# A nanobody meets the strands and loops of a phage integrase

How does a binder grip a surface where oily and charged groups sit side by side? At this site, leucines lie among aspartates and arginines, spread over strands, loops and helix. Covering the leucines favors binding, but any polar group that loses its water along the way needs a new partner.

The target is a phage integrase family protein from an unclassified Streptomyces, possibly just one domain of it, and the binder is a nanobody. All structures and binding outcomes here are computed, not measured.

Target sequence: MTQVEQPANLNRWTDSAARLITLILIRCGLRVSDACTIQFDCLLHDGQGAPYLRYFNKMSREAAVPIDEEIETEIRAQQQRILQRWPDGNPHLFPRLKGNADGTRHSYR

Starting nanobody: QVQLQESGGGLVQAGGSLRLSCAASGRTFRYYSMGWFRQAPGKEREFVATINSSGSSTYYTDSVKGRFTISRDNAKNTVYLQMNSLKPDDTAVYYCAAGEPGVAFKGNPEEAKYWGQGTQVTVSS

Computed backbone of the complex, before any changes:
């Protein structure tokens, strides 16, 4: 049986990503465009172990905001989903679906 | 859990080039951000370059920008450091390091979870 991208599987991916983007917008105050371009390797920890989210602002400058344990947990879950779907890795925390010709509806802003 | 082994060091004249390799053992290599550090005699270990897990982002210390290039081949579980236009000040033991998956590896040695044993690079004038 060939595993093909099913509508239900796409909806679960889209829902998980949209939920995390929404948490980042609300809790971290990022612009939508900055949140959608967050890199896969986006977690930082300070000398006390407190977690931060690394991103690039509208001037393409690196910045970081503090995050709580819930957001860190959700980011790590998203990272695991990315590595399962793209076993060679992906540069984005919110990647577009493979086969961009048929994945236009999995675009995050 | 990850073992790293550097190779490619040696003696080279100023202006010359060397390519360092870092072979990683373990099936999770493609999840790790990787870096090169160096330590000259009597000095603290310093950051040289990092590359993220996919190879899409790289970062270099200022003294090597334009001369050194970090790259990776995830199919071969290998990280490279191409060193061009070498100077005597580049003389050091070079270490390969791996950071925590998904965590930005910004060049603080405390961010490295695993280290190689090092390879000597000596640049003569």

Numbering runs sequentially along each chain, not by an antibody scheme. In the starting model, the nanobody's CDR1 loop lies against the target's Leu83 and Asp88, CDR2 meets Gln39, Asp41 and Pro91, and CDR3 runs along the strand holding Leu43 and Leu44. Each trial mutates the baseline, meaning the best design so far.

## Where CDR2 and CDR3 meet the target

Trial 1 puts tyrosine in place of Ser57 and glycine in place of Glu100, and predicted affinity falls sharply. In the baseline, Ser57 in CDR2 hydrogen-bonds to the target's Gln39, and Glu100 in CDR3 forms a salt bridge with the target's Arg76. The variant has no reliable pose. Glycine removes a charge partner and tyrosine adds bulk, but their effects cannot be separated.

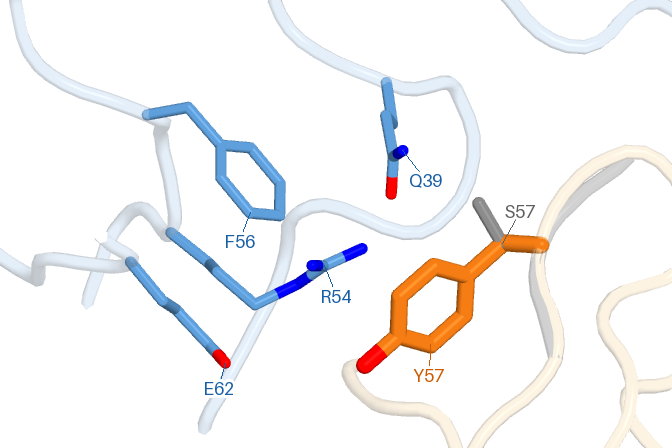
Tyrosine in place of Ser57, laid onto the baseline pose near target Gln39, Arg54 and Phe56, with the old side chain gray, the new one orange and target residues blue. In every panel, a dashed line is a polar contact in that particular model; the description keeps to bonds found in a majority of the models.

With asparagine in place of Ser54 in CDR2, trial 2 scores about level with the baseline, which stays. Both side chains rest against the target's Pro91. Proline's ring offers no hydrogen bond, so exchanging one small polar group for another plausibly gains nothing.

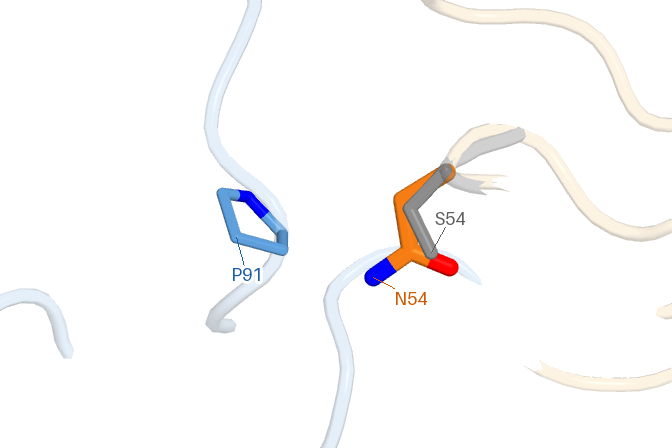
Asparagine in place of Ser54 beside target Pro91, with the old binder laid onto the new pose.

Trial 3, arginine in place of Val103, is predicted to destabilize the complex greatly. This CDR3 valine lies against the target's Leu43, a natural match of two hydrocarbon side chains. The model cannot place the arginine variant with confidence. A long, charged side chain is probably a poorer cover for that leucine.

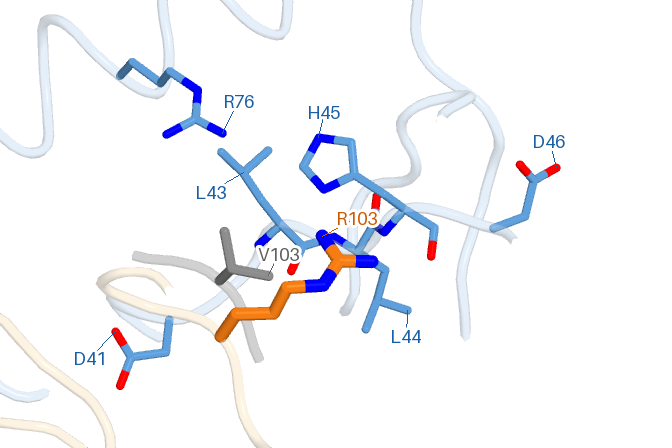
Arginine in place of Val103, laid onto the baseline pose near target Leu43, His45 and Arg76.

In trial 4, serine in place of Gly102 leaves predicted affinity far lower. This CDR3 glycine works through its main chain, which hydrogen-bonds to the backbone of the target's Cys42 and Leu43 and also to Gln79. With serine, no dependable pose emerges. Such a close approach may leave no room for a side chain, or may require backbone angles that glycine adopts most easily.

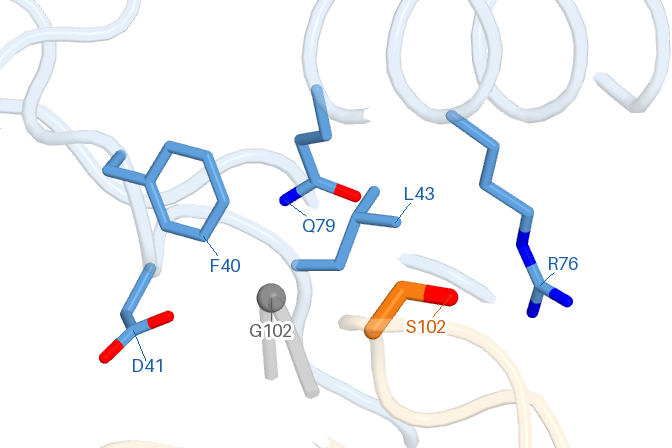
Serine in place of Gly102, with target Phe40, Asp41, Leu43 and Gln79.

Trial 5 uses threonine in place of Glu100 and scores below the baseline. The pose becomes uncertain, but the chemistry suggests a cause: threonine is short and neutral, and cannot reproduce the salt bridge to the target's Arg76. Because this mutation stands alone, it is better evidence for the glutamate's value than trial 1.

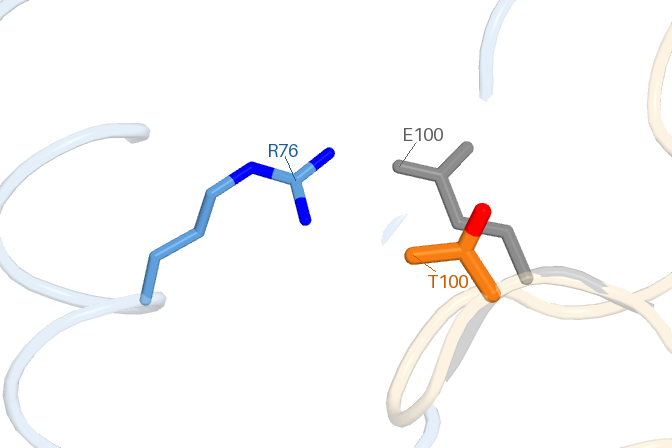
Threonine in place of Glu100, with target Arg76.

Tyrosine in place of Ser33 and arginine in place of Ser57 make the nanobody of trial 6 much less likely to bind, by the model. Ser33 in CDR1 hydrogen-bonds to the target's Asp41, as Ser57 does to Gln39. Both replacements can donate hydrogen bonds, but at a much longer reach, so crowding is plausible. With no trustworthy pose, neither can be singled out.

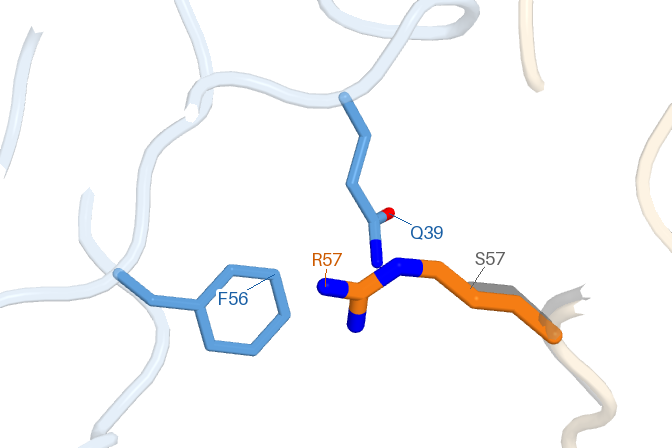
Arginine in place of Ser57, laid onto the baseline pose near target Gln39 and Phe56.

Trial 7 tests alanine in place of Gly102, and predicted affinity falls steeply. The model no longer settles on a pose, where glycine had paired with the backbone of the target's Cys42 and Leu43. Alanine adds only a methyl group, which suggests that serine's problem was having a side chain at all.

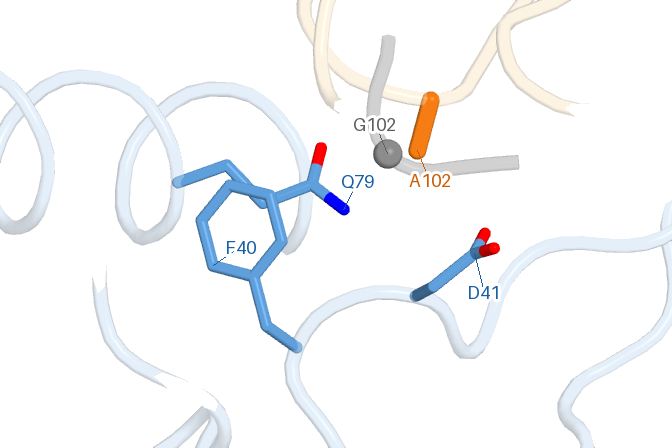
Alanine in place of Gly102, with target Phe40, Asp41 and Gln79.

Leucine in place of Ser57 joins isoleucine in place of Gly102 in trial 8, which scores far below the baseline. Again the docking is uncertain. Leucine cannot supply serine's side-chain hydrogen bond to the target's Gln39, and isoleucine branches right beside the backbone. Losing the glycine could explain the result by itself, so this says little about position 57.

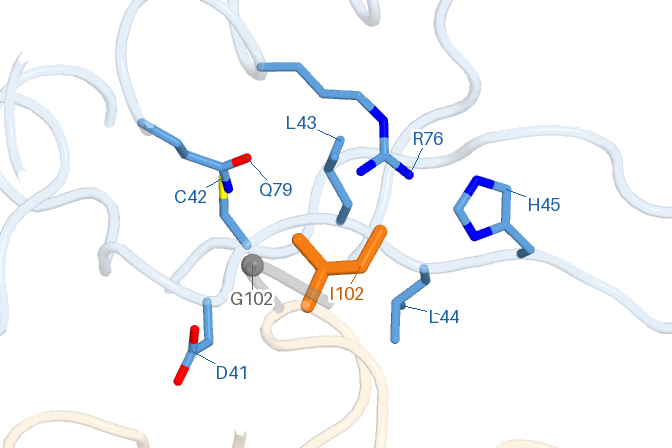
Isoleucine in place of Gly102, laid onto the baseline pose near target Cys42, Leu43 and Gln79.

## Around the target's Leu83, Asp88 and Asp41

Trial 9 puts isoleucine in place of Tyr31 and serine in place of Asn52, and predicted affinity rises. In CDR1, Ile31 keeps the tyrosine's contact with the target's Leu83. In CDR2, Ser52 only grazes the target's Asp41, which the asparagine had pressed against. Elsewhere, the nanobody's Tyr59 gains a hydrogen bond to the target's Arg54. Smaller side chains may let the loops settle more comfortably, though neither mutation can claim the credit alone. Both carry forward into the new baseline.

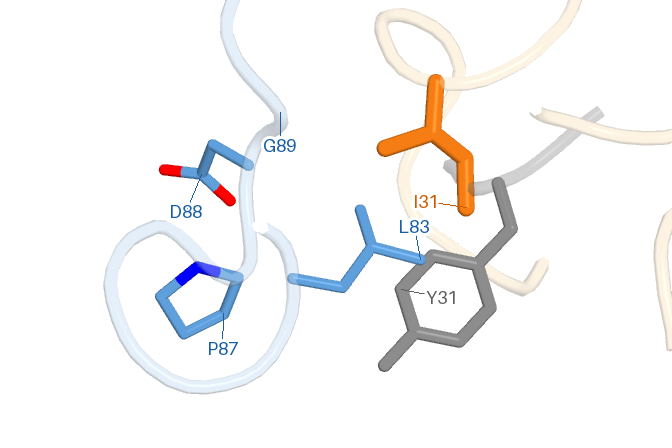
Isoleucine in place of Tyr31, with target Leu83, Pro87, Asp88 and Gly89.

In trial 10, serine in place of Thr28 and lysine in place of Arg30 leave predicted affinity essentially unchanged. In the current baseline, Thr28 sits against the target's Asp88 and hydrogen-bonds to it, whereas Ser28 merely brushes Pro87 and Asp88. Arg30, which began in a salt bridge with Asp88, now makes only glancing contact, as does lysine. This edge of CDR1 seems tolerant of conservative changes, and the baseline stays.

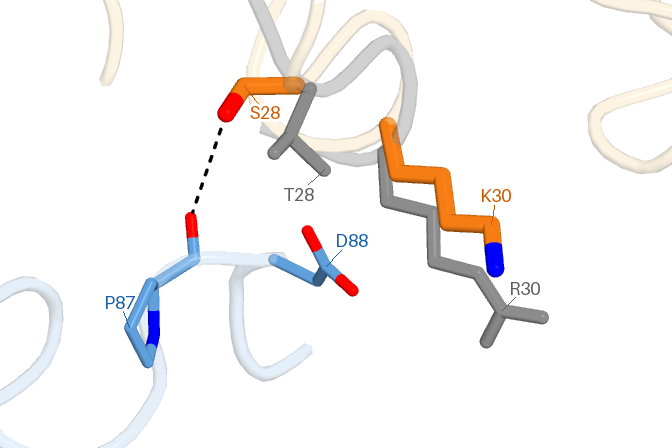
Serine in place of Thr28 and lysine in place of Arg30, with target Pro87 and Asp88.

## Along the target's stretch from Phe40 to His45

Trial 11 combines arginine in place of Val103 with aspartate in place of Glu111, and is predicted to destabilize the complex. This time the arginine has a modelled position, lying against the target's His45 and hydrogen-bonding to it, but valine's contact with Leu43 is gone. The shorter Asp111 loses glutamate's faint touch on His45. The effects are mixed together, yet both arginine trials fit the idea that covering Leu43 matters more than a new polar contact.

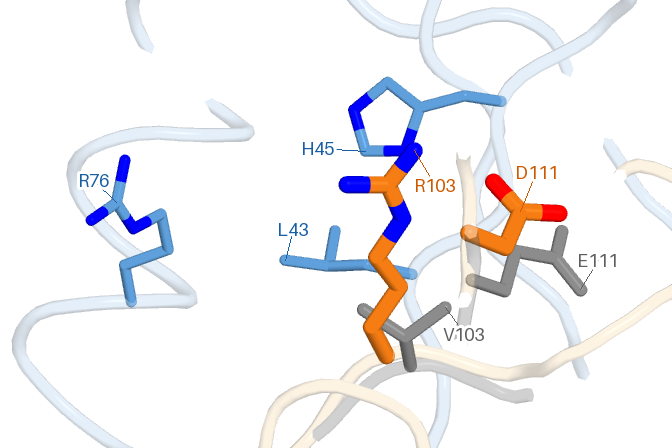
Arginine in place of Val103 and aspartate in place of Glu111, with target Leu43, His45 and Arg76.

With methionine in place of Ile31 and tyrosine in place of Gly102, predicted affinity is far lower in trial 12. In the baseline, Ile31 covers the target's Leu83, and the Gly102 backbone bonds to the target's Asp41, Cys42, Leu43 and Gln79. The variant yields no credible pose. An aromatic ring where even alanine fares badly is the likelier cause, leaving methionine's effect unknown.

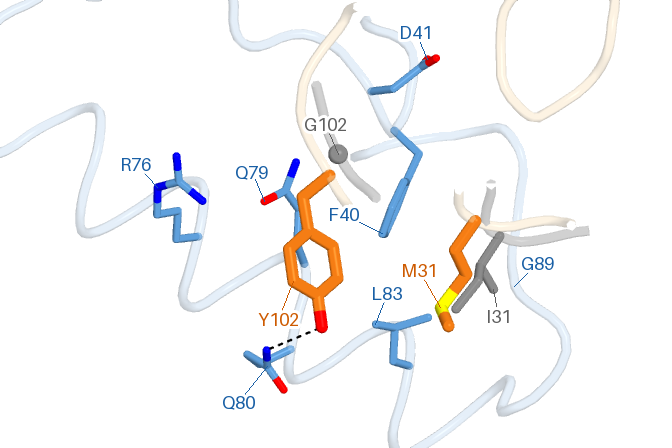
Tyrosine in place of Gly102 and methionine in place of Ile31, with target Asp41, Gln79 and Leu83.

Trial 13 brings proline in place of Ser53 and glycine in place of Ser54, and scores far below the baseline. Ser53 in CDR2 holds the target's Asp41 through both its backbone and its hydroxyl. Proline has neither an amide hydrogen nor a hydroxyl, and simply leans on the aspartate. Gly54 loses touch with the target's Pro91, while the nanobody's Ile31 picks up contact with the target's Gly89. Depriving a carboxylate of its partners is a likely cost, although the glycine may contribute too.

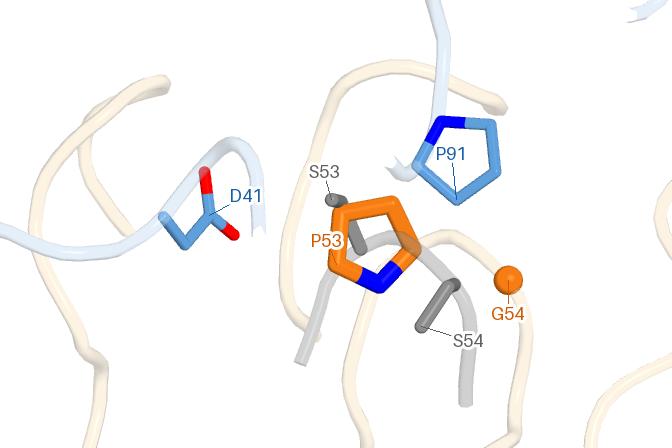
Proline in place of Ser53 and glycine in place of Ser54, with target Asp41 and Pro91.

Valine in place of Ile31 and glycine in place of Ser53 make trial 14's design less likely to bind, by the model. Val31 contacts the target's Phe40 instead of Leu83. Gly53 keeps the backbone hydrogen bond to the target's Asp41 but lacks the hydroxyl, and the nanobody's Ser33 regains its bond to that aspartate. The loss is milder than in trial 13, consistent with a useful backbone bond at position 53, though both trials involve a second mutation.

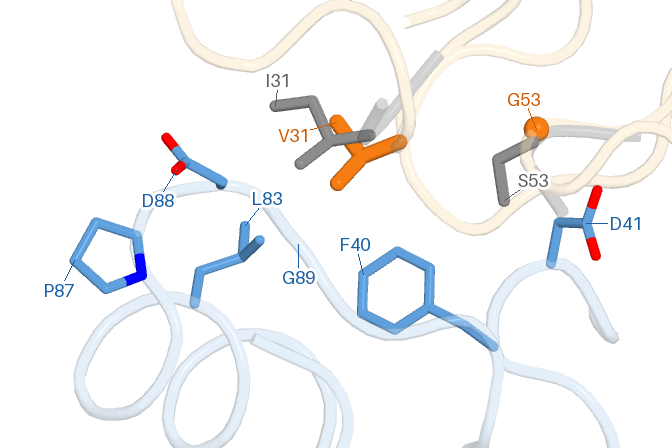
Valine in place of Ile31 and glycine in place of Ser53, with target Phe40, Asp41 and Leu83.

Trial 15 pairs lysine in place of Arg30 with phenylalanine in place of Pro101, and predicted affinity falls a long way. The original residues only skim the target, Arg30 at Asp88 and Pro101 at Phe40, and the variant's placement is unresolved. Lysine was tolerated in trial 10, so suspicion rests on phenylalanine. Proline may help shape CDR3 just ahead of Gly102, a role that its light contact would not reveal.

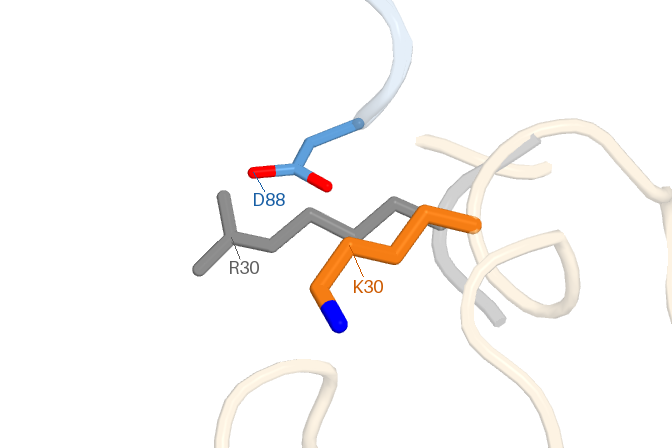
Lysine in place of Arg30, laid onto the baseline pose beside target Asp88.

## The target's strands

Trial 16, leucine in place of Ala104, is predicted to stabilize the complex. This CDR3 position keeps its backbone hydrogen bond to the target's Leu43 and its contact with Leu44, and the longer side chain also reaches the target's Arg54. Leucine probably covers more nonpolar surface, which can include the hydrocarbon stem of an arginine.

Nearby, the nanobody's Pro101 settles against the target's Phe40, Val103 meets the target's His45, and Glu111 hydrogen-bonds to that histidine. The salt bridge from the nanobody's Lys106 to the target's Glu62 disappears, apparently an affordable loss. Leu104 joins the baseline.

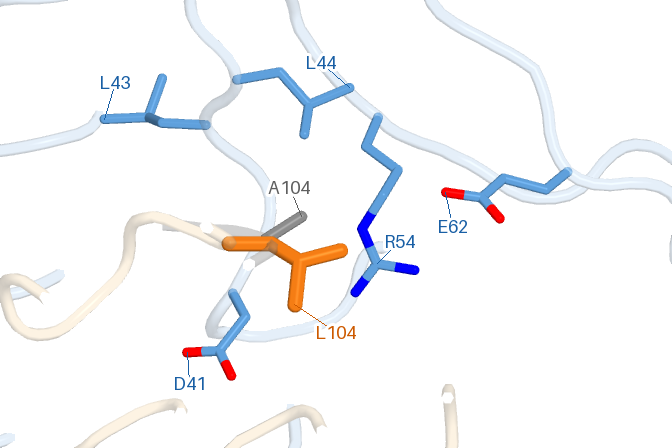
Leucine in place of Ala104, with target Leu43, Leu44, Arg54 and Glu62.

In trial 17, asparagine in place of Tyr59 lowers predicted affinity. In this baseline, the CDR2 tyrosine lies against the target's Glu62 and hydrogen-bonds to it. Asparagine is also polar but seems too short, making no lasting contact. The nanobody's Pro101 and Glu111 also lose their respective contacts with the target's Phe40 and His45, so tyrosine may help steady the wider pose.

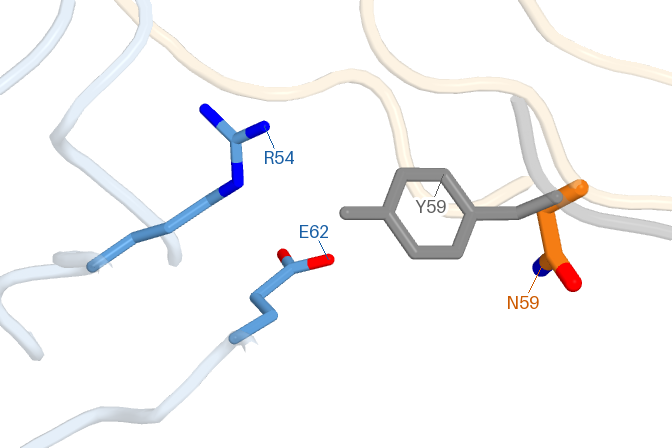
Asparagine in place of Tyr59, with target Arg54 and Glu62.

Glutamine in place of Gly102 is predicted to destabilize the complex severely in trial 18. Glycine's backbone bonds to the target's Cys42, Leu43 and Gln79 give way to a pose too uncertain to interpret. A flexible polar side chain evidently does not avoid the problem seen with the other replacements here.

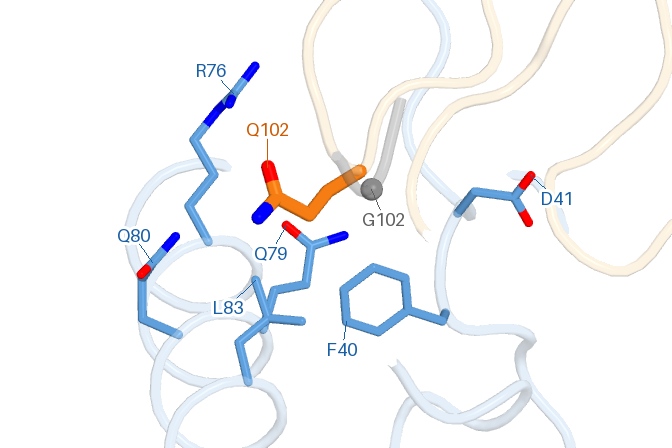
Glutamine in place of Gly102, with target Phe40, Asp41, Gln79 and Leu83.

## What this target wants from a binder

The best design is the one from trial 16, with isoleucine in place of Tyr31, serine in place of Asn52 and leucine in place of Ala104. Its predicted affinity is far higher than that of the starting nanobody, although the modelled interface is only moderately certain.

Final nanobody: QVQLQESGGGLVQAGGSLRLSCAASGRTFRIYSMGWFRQAPGKEREFVATISSSGSSTYYTDSVKGRFTISRDNAKNTVYLQMNSLKPDDTAVYYCAAGEPGVLFKGNPEEAKYWGQGTQVTVSS

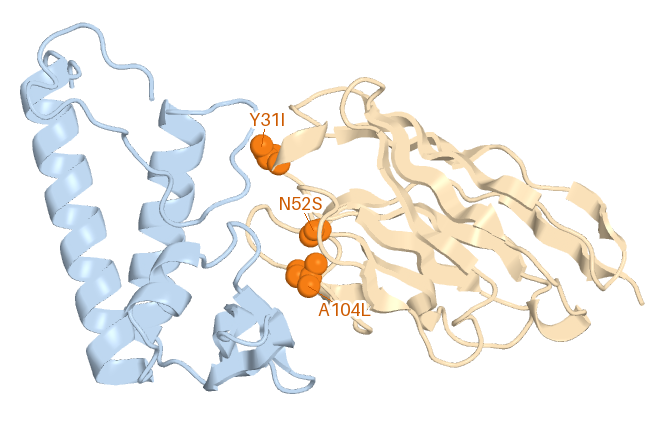
The whole final complex, with the target pale blue, the binder pale orange and the side chains that differ from the start as orange spheres.

Above all, the predictions favor a CDR3 that pairs backbone to backbone with the target's Cys42 and Leu43. That means glycine at binder position 102, where every replacement scores far lower. Around it they favor valine at 103 over the target's Leu43, leucine at 104 against Leu44 and Arg54, glutamate at 100 opposite Arg76, and probably proline at 101.

In the other loops, they favor the pairing of Ile31, against the target's Leu83, with a small Ser52. Binder position 53 appears to need hydrogen-bond donors for the target's Asp41, and position 59 the reach of tyrosine toward Glu62. Positions 28, 30 and 54 accept the conservative changes tried.

The predictions argue against any side chain at binder position 102, arginine at 103, loss of the charge at 100 and shortening Tyr59 to asparagine. Proline at 53 and bulky residues at 33, 57 or 101 also look risky, though each is tested only alongside another mutation.